# Exploring replacements in a nanobody against a GIN domain protein

The target is a GIN domain-containing protein from Acinetobacter junii, or possibly one domain of it: GYYLSMILFCMLAAGNINLSGRIKNVDAKLSGTGTINLKNLICDIATLKLSGVGTIKSHVIESVTAKVSGVGDIKIYGNPIERNVSKSGLGKIKFK

The binder starts as this nanobody (VHH): QVQLVESGGSLVQPGGSLRLSCAASGRTDGIDGMGWFRQAPGKEREFVAAIRWSDGKTNYADSAKGRFTLSRDNTKNTVYLQMNSLKPDDTAVYYCAAKVLRPGYDDDDYDVYWGQGTQVTVSS

The target site spans strands and glycine-rich loops. It includes nonpolar Val53, Val71 and Leu90, acidic Asp73, and lysines 75, 87, 92, 94 and 96. Numbering runs sequentially along each chain, with no antibody scheme.

All structures and binding effects here are computed, not measured, and may be mistaken. Each mutant is built from and compared with the template, the best design so far. The first template is the starting nanobody, which has no reliably modelled position on the target.

## Lys99 to Ala

Would a mutant with Lys99 to Ala, in the binder's CDR3 loop, bind the target better or worse than the template? Neither; the prediction is about the same. Ala99 rests against target Leu90, but the contact brings no clear gain, and the template stays.

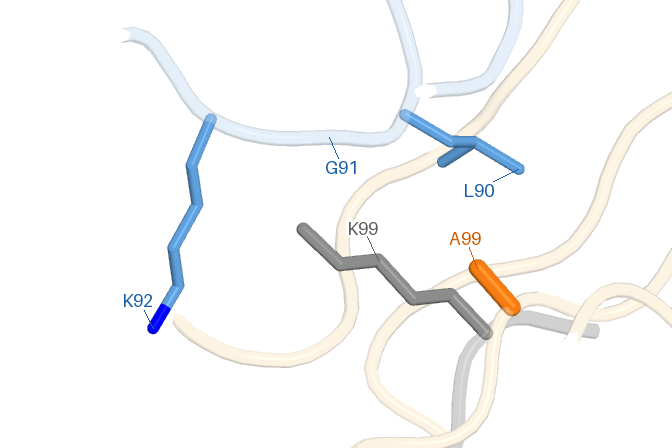
Lys99 to Ala with target Leu90, Gly91 and Lys92; in close-ups the old side chain is gray, the new one orange and target residues blue. Dashes in these pictures mark polar contacts in a single prediction; the text goes by what most predictions agree on, which may be fewer bonds.

## Gly35 to His

How is binding affected by Gly35 to His in CDR1? Negatively, by prediction. The mutant has no dependable placement either, so contacts cannot explain the decline.

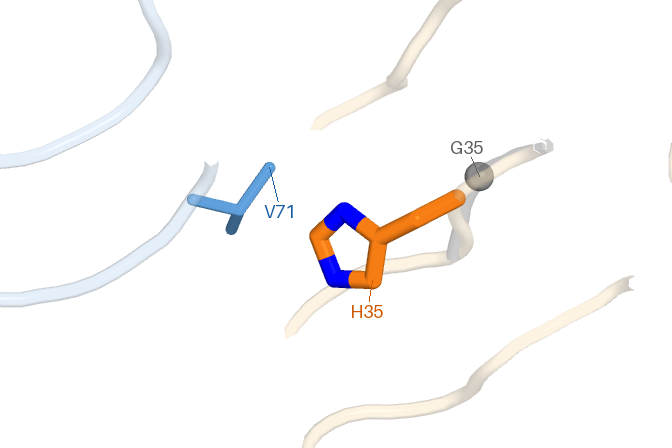
Gly35 to His with target Val71, the old binder overlaid on the new pose.

## Met34 to Leu and Ala50 to Thr

How do Met34 to Leu in CDR1 and Ala50 to Thr in CDR2 alter recognition of the target? Predicted recognition is essentially unchanged. The binder's position remains uncertain, and neither replacement is kept.

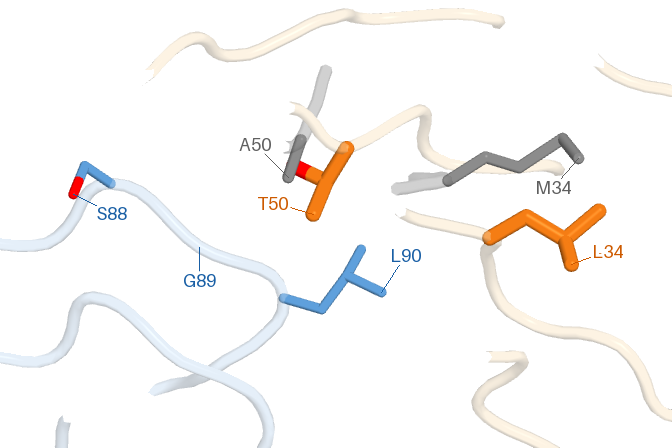
Met34 to Leu and Ala50 to Thr with target Ser88, Gly89 and Leu90.

## Asp32 to Glu and Lys99 to Leu

Would Asp32 to Glu in CDR1, together with Lys99 to Leu, strengthen or weaken binding? Neither, as modelled. A longer acid and the loss of a positive charge leave the docking unresolved, and the template stands.

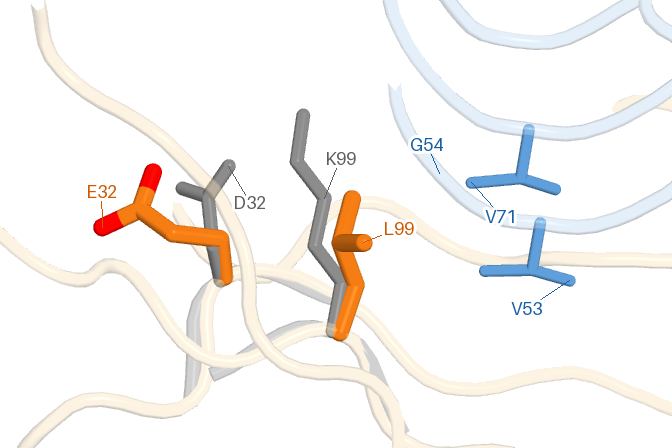
Asp32 to Glu and Lys99 to Leu with target Val53, Gly54 and Val71, the old binder overlaid on the new pose.

## Lys99 to Arg and Val112 to Ile

How is binding affected by two conservative CDR3 replacements, Lys99 to Arg and Val112 to Ile? Hardly at all, in the prediction. No trustworthy arrangement emerges, and both are dropped.

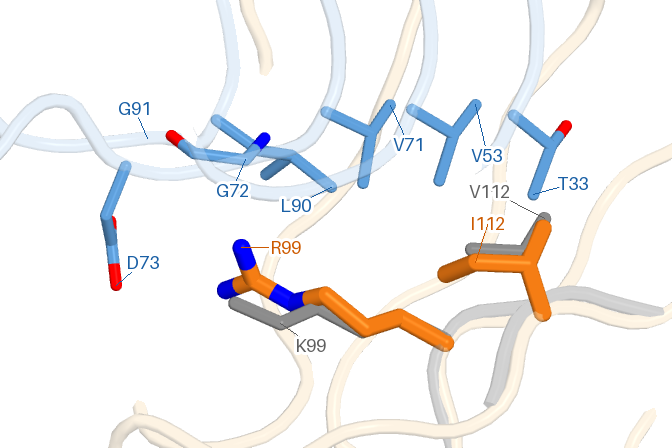
Lys99 to Arg and Val112 to Ile with target Val53, Val71, Asp73 and Leu90, the old binder overlaid on the new pose.

## Tyr110 to Phe

How does Tyr110 to Phe, which removes a hydroxyl from CDR3, alter recognition? Predicted recognition improves, and this mutant becomes the template. Phe110 lies against target Gly54 and Gly72. Glycines leave their backbone exposed, and a wholly nonpolar ring may settle there more easily than one whose hydroxyl needs water or a hydrogen-bond partner.

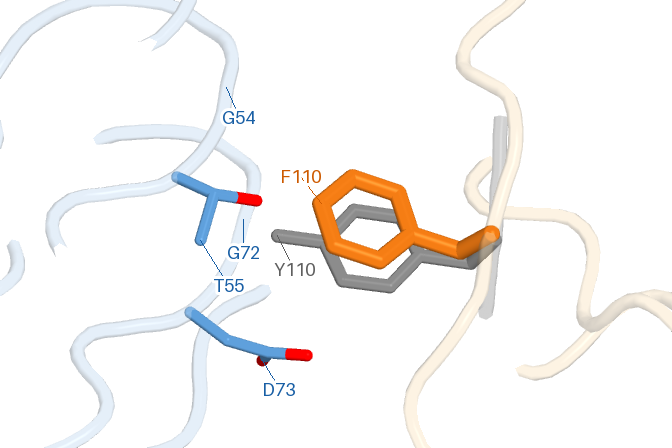
Tyr110 to Phe with target Gly54, Thr55, Gly72 and Asp73, the old binder overlaid on the new pose.

## Ala50 to Asn and Asp107 to Gln

Binder Ala50 sits against target Gly89 and Leu90, while Asp107 in CDR3 grazes target Lys94. Would a mutant with Ala50 to Asn and Asp107 to Gln bind better or worse? Far worse than the template, by prediction. It can no longer be placed reliably. Crowding at position 50 or the lost charge could be responsible.

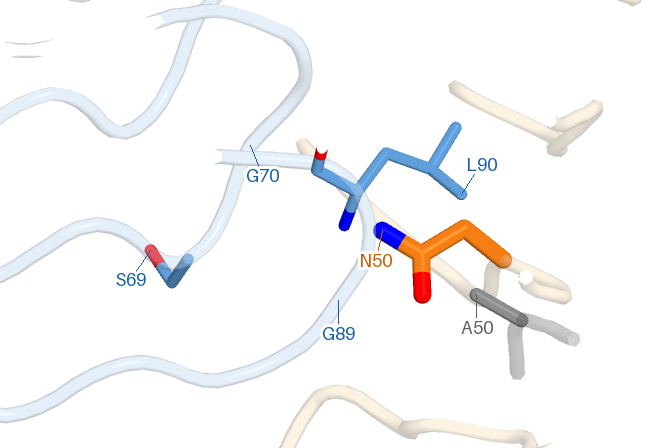
Ala50 to Asn with target Ser69, Gly70, Gly89 and Leu90.

## Gly33 to Glu and Arg52 to Trp

Gly33 in CDR1 only brushes target Leu90, and Arg52 in CDR2 has no lasting contact. How is binding affected by Gly33 to Glu and Arg52 to Trp? Very positively: the predicted gain is large, and both enter the template.

Glu33 forms a salt bridge with target Lys87, leans on Leu90 and hydrogen-bonds to the Gly91 backbone. Trp52 covers target Gly91 and Lys92. Binder Phe37 and Phe47 now reach target Leu90, and binder Lys99 reaches Gly91, though binder Asn59 leaves target Ser88. Adding an acid and removing a base plausibly suits this lysine-rich surface, but this mutant cannot divide the credit.

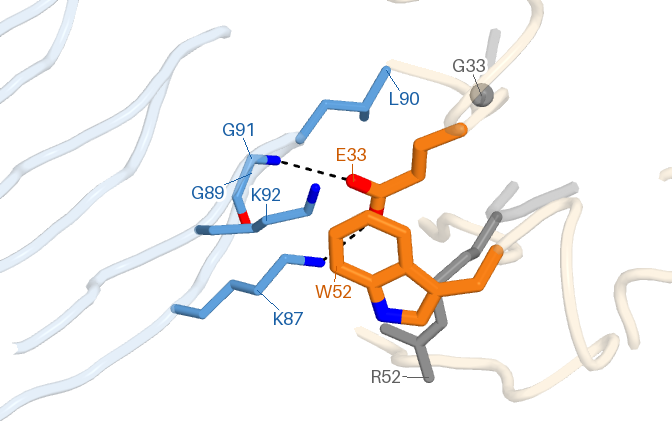
Gly33 to Glu and Arg52 to Trp with target Lys87, Leu90, Gly91 and Lys92.

## Glu33 to Ala and Asn59 to Gln

Binder Glu33 holds target Lys87, Leu90 and Gly91, and Asn59 in CDR2 skims Lys87. How do Glu33 to Ala and Asn59 to Gln alter recognition? Predicted recognition worsens sharply. Ala33 keeps only the Leu90 contact, and binder Phe47 and Lys99 lose packing. Gln59 meets target Lys87 and hydrogen-bonds to its backbone, which probably cannot make up for the missing carboxylate.

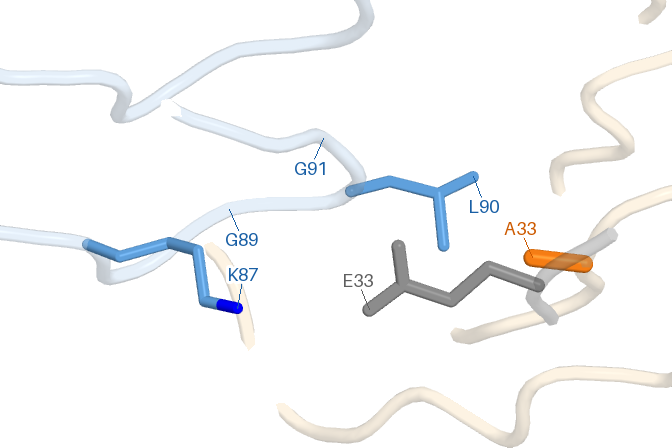
Glu33 to Ala with target Lys87, Gly89, Leu90 and Gly91.

## Ala50 to Asn

Binder Ala50 touches target Leu90. Would a mutant carrying only Ala50 to Asn bind the target better or worse than the template? Far worse, as computed. Asn50 still touches Leu90, so the contacts do not explain the drop. A larger, polar amide may be costly to bury beside a leucine.

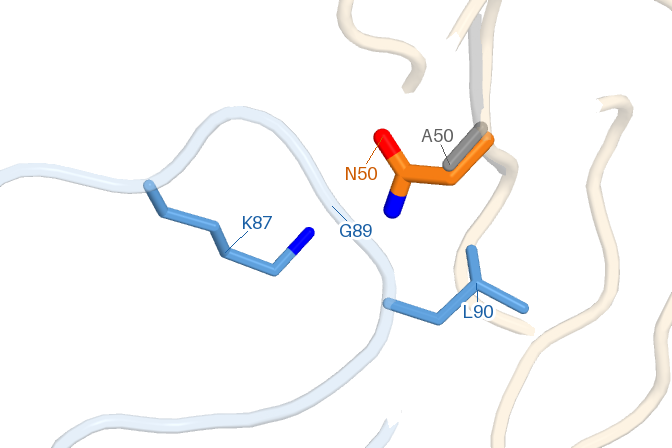
Ala50 to Asn with target Lys87, Gly89 and Leu90.

## Asp107 to Ile and Phe110 to Met

In this template, Asp107 forms salt bridges with target Lys75, Lys94 and Lys96, and Phe110 covers target Gly54 and Gly72. How is binding affected by Asp107 to Ile and Phe110 to Met? Very negatively, by prediction. Ile107 finds no stable partner, and Met110 retains only Gly72. Losing the charge pairing, the flat ring or both could account for this.

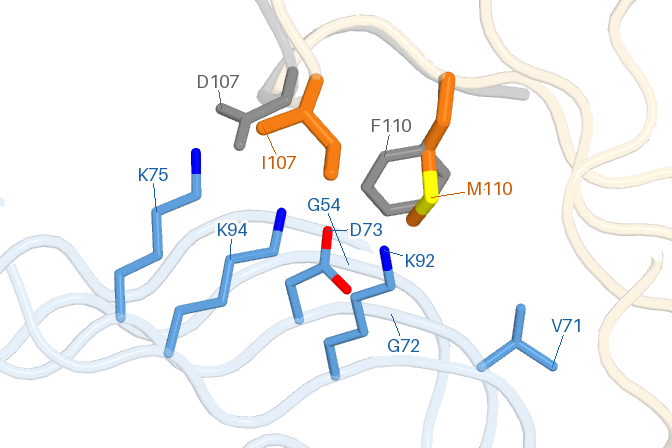
Asp107 to Ile and Phe110 to Met with target Gly54, Gly72, Lys75 and Lys94.

## Ala97 to Leu

Ala97, at the base of CDR3, just reaches target Leu90. How does Ala97 to Leu alter recognition? Modelled recognition worsens. Leu97 presses on target Val71 and Leu90, but framework Phe37 loses Leu90 and framework Trp114 loses Val71. The added bulk seems to displace aromatic residues that already serve this patch.

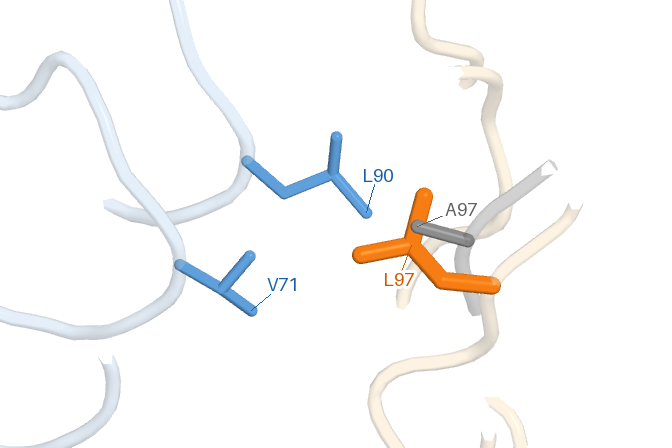
Ala97 to Leu with target Val71 and Leu90.

## Glu33 to Asp

Binder Glu33 spans target Lys87, Leu90 and the Gly91 backbone. Would the Glu33 to Asp mutant bind better or worse? Far worse than the template, in the prediction. Asp33 keeps Leu90 but pairs with target Lys92 instead of Lys87, and the backbone hydrogen bond disappears. Binder Trp52 and Lys99 also lose Gly91. With charge unchanged, glutamate's extra reach appears to matter.

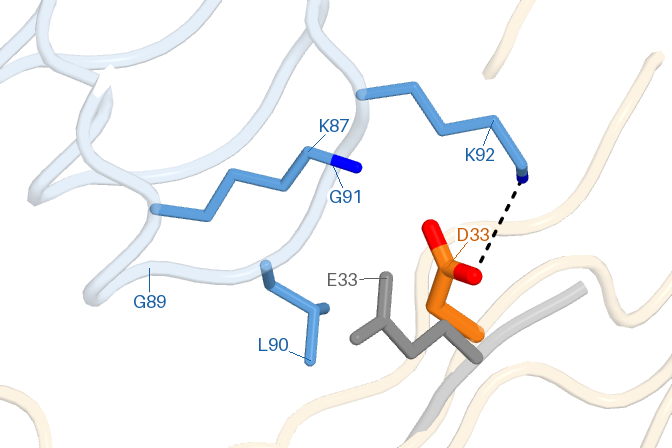
Glu33 to Asp with target Lys87, Leu90, Gly91 and Lys92.

## Glu33 to Tyr and Lys99 to Ile

Alongside those Glu33 contacts, binder Lys99 lies along target Val71, Gly72 and Gly91 and forms a salt bridge with Asp73. How is binding affected by Glu33 to Tyr and Lys99 to Ile? Predicted binding falls steeply, and the binder's placement becomes uncertain. Removing both salt bridges is a likely cause, though the replacements cannot be separated.

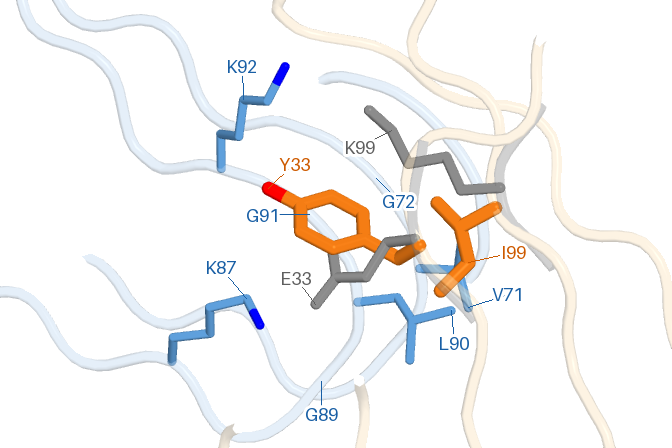
Glu33 to Tyr and Lys99 to Ile with target Val71, Lys87, Leu90 and Gly91, the mutant overlaid on the earlier pose.

## Gly30 to Tyr and Glu33 to Gly

Gly30 in CDR1 has no consistent contact, while Glu33 engages target Lys87, Leu90 and Gly91. How do Gly30 to Tyr and Glu33 to Gly alter recognition? It is expected to worsen. Tyr30 finds no lasting partner, and Gly33 merely grazes Leu90. Binder Phe47 and Lys99 lose packing, although Trp52 gains target Leu90 and Asn59 hydrogen-bonds to the target's Gly89 backbone. The missing glutamate again seems the likeliest cause.

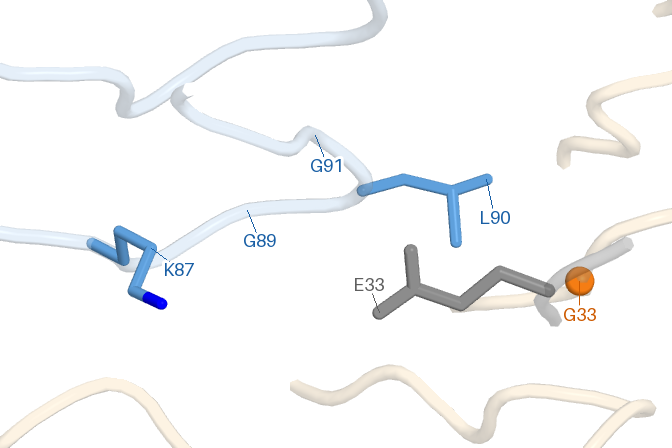
Glu33 to Gly with target Lys87, Gly89, Leu90 and Gly91.

## Lys99 to Tyr and Val112 to Ala

Binder Lys99 pairs with target Asp73 and touches Val71, Gly72 and Gly91; binder Val112 contacts target Val53 and Val71. Would a mutant with Lys99 to Tyr and Val112 to Ala bind better or worse? Better than the template, by prediction, and both replacements are kept.

Tyr99 lies across target Gly72, Asp73, Leu90 and Gly91 and hydrogen-bonds to Asp73, while Ala112 retains Val71. Binder Asp108 gains salt bridges to target Lys94 and Lys96 as Asp107 gives up Lys94. Binder Phe110 gains target Asp73, and Trp52 loses target Gly91. The tyrosine may combine broad packing with a polar anchor, and alanine may give it room, but neither is tested alone.

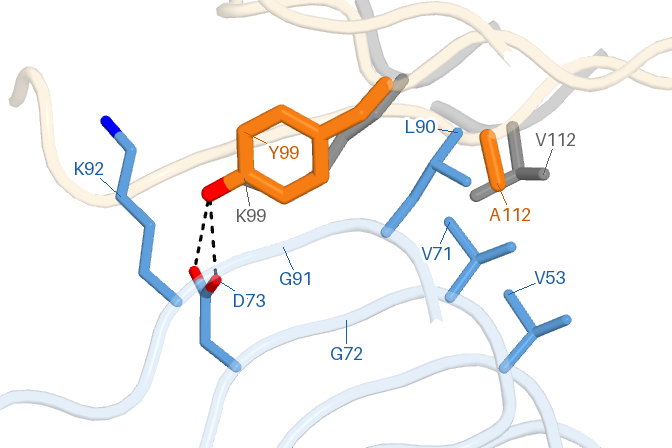
Lys99 to Tyr and Val112 to Ala with target Val53, Val71, Asp73 and Leu90.

## What does this target want from a binder?

The best design carries Gly33 to Glu, Arg52 to Trp, Lys99 to Tyr, Tyr110 to Phe and Val112 to Ala: QVQLVESGGSLVQPGGSLRLSCAASGRTDGIDEMGWFRQAPGKEREFVAAIWWSDGKTNYADSAKGRFTLSRDNTKNTVYLQMNSLKPDDTAVYYCAAYVLRPGYDDDDFDAYWGQGTQVTVSS

It is predicted to bind far better than the starting nanobody, with a confidently modelled interface.

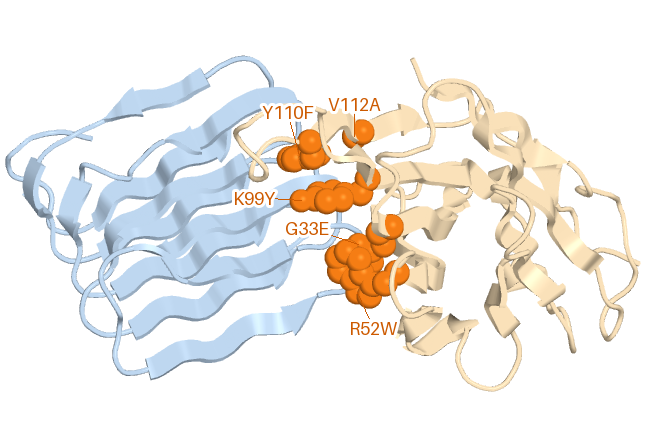
The final complex, with the target pale blue, the binder pale orange and side chains that differ from the start as orange spheres.

The predictions favor nonpolar packing around target Leu90 and Val71, supplied by binder Phe37, Phe47 and Trp114, with small alanines at 50 and 97. Over the target's glycines they favor flat rings: Phe110, and Tyr99 in combination with Ala112.

Toward the target's lysines, they favor well-placed acids. Binder Glu33 has the strongest support, reaching both target Lys87 and the Gly91 backbone. Binder Asp32 pairs with target Lys92, and Asp108 with target Lys75, Lys94 and Lys96. Binder Trp52, never tested alone, rests against target Lys87 and Lys92.

They disfavor shortening binder Glu33, placing asparagine at 50 or leucine at 97, and removing the Asp107 charge and Phe110 ring together. A new contact can cost more than it brings when it displaces existing ones.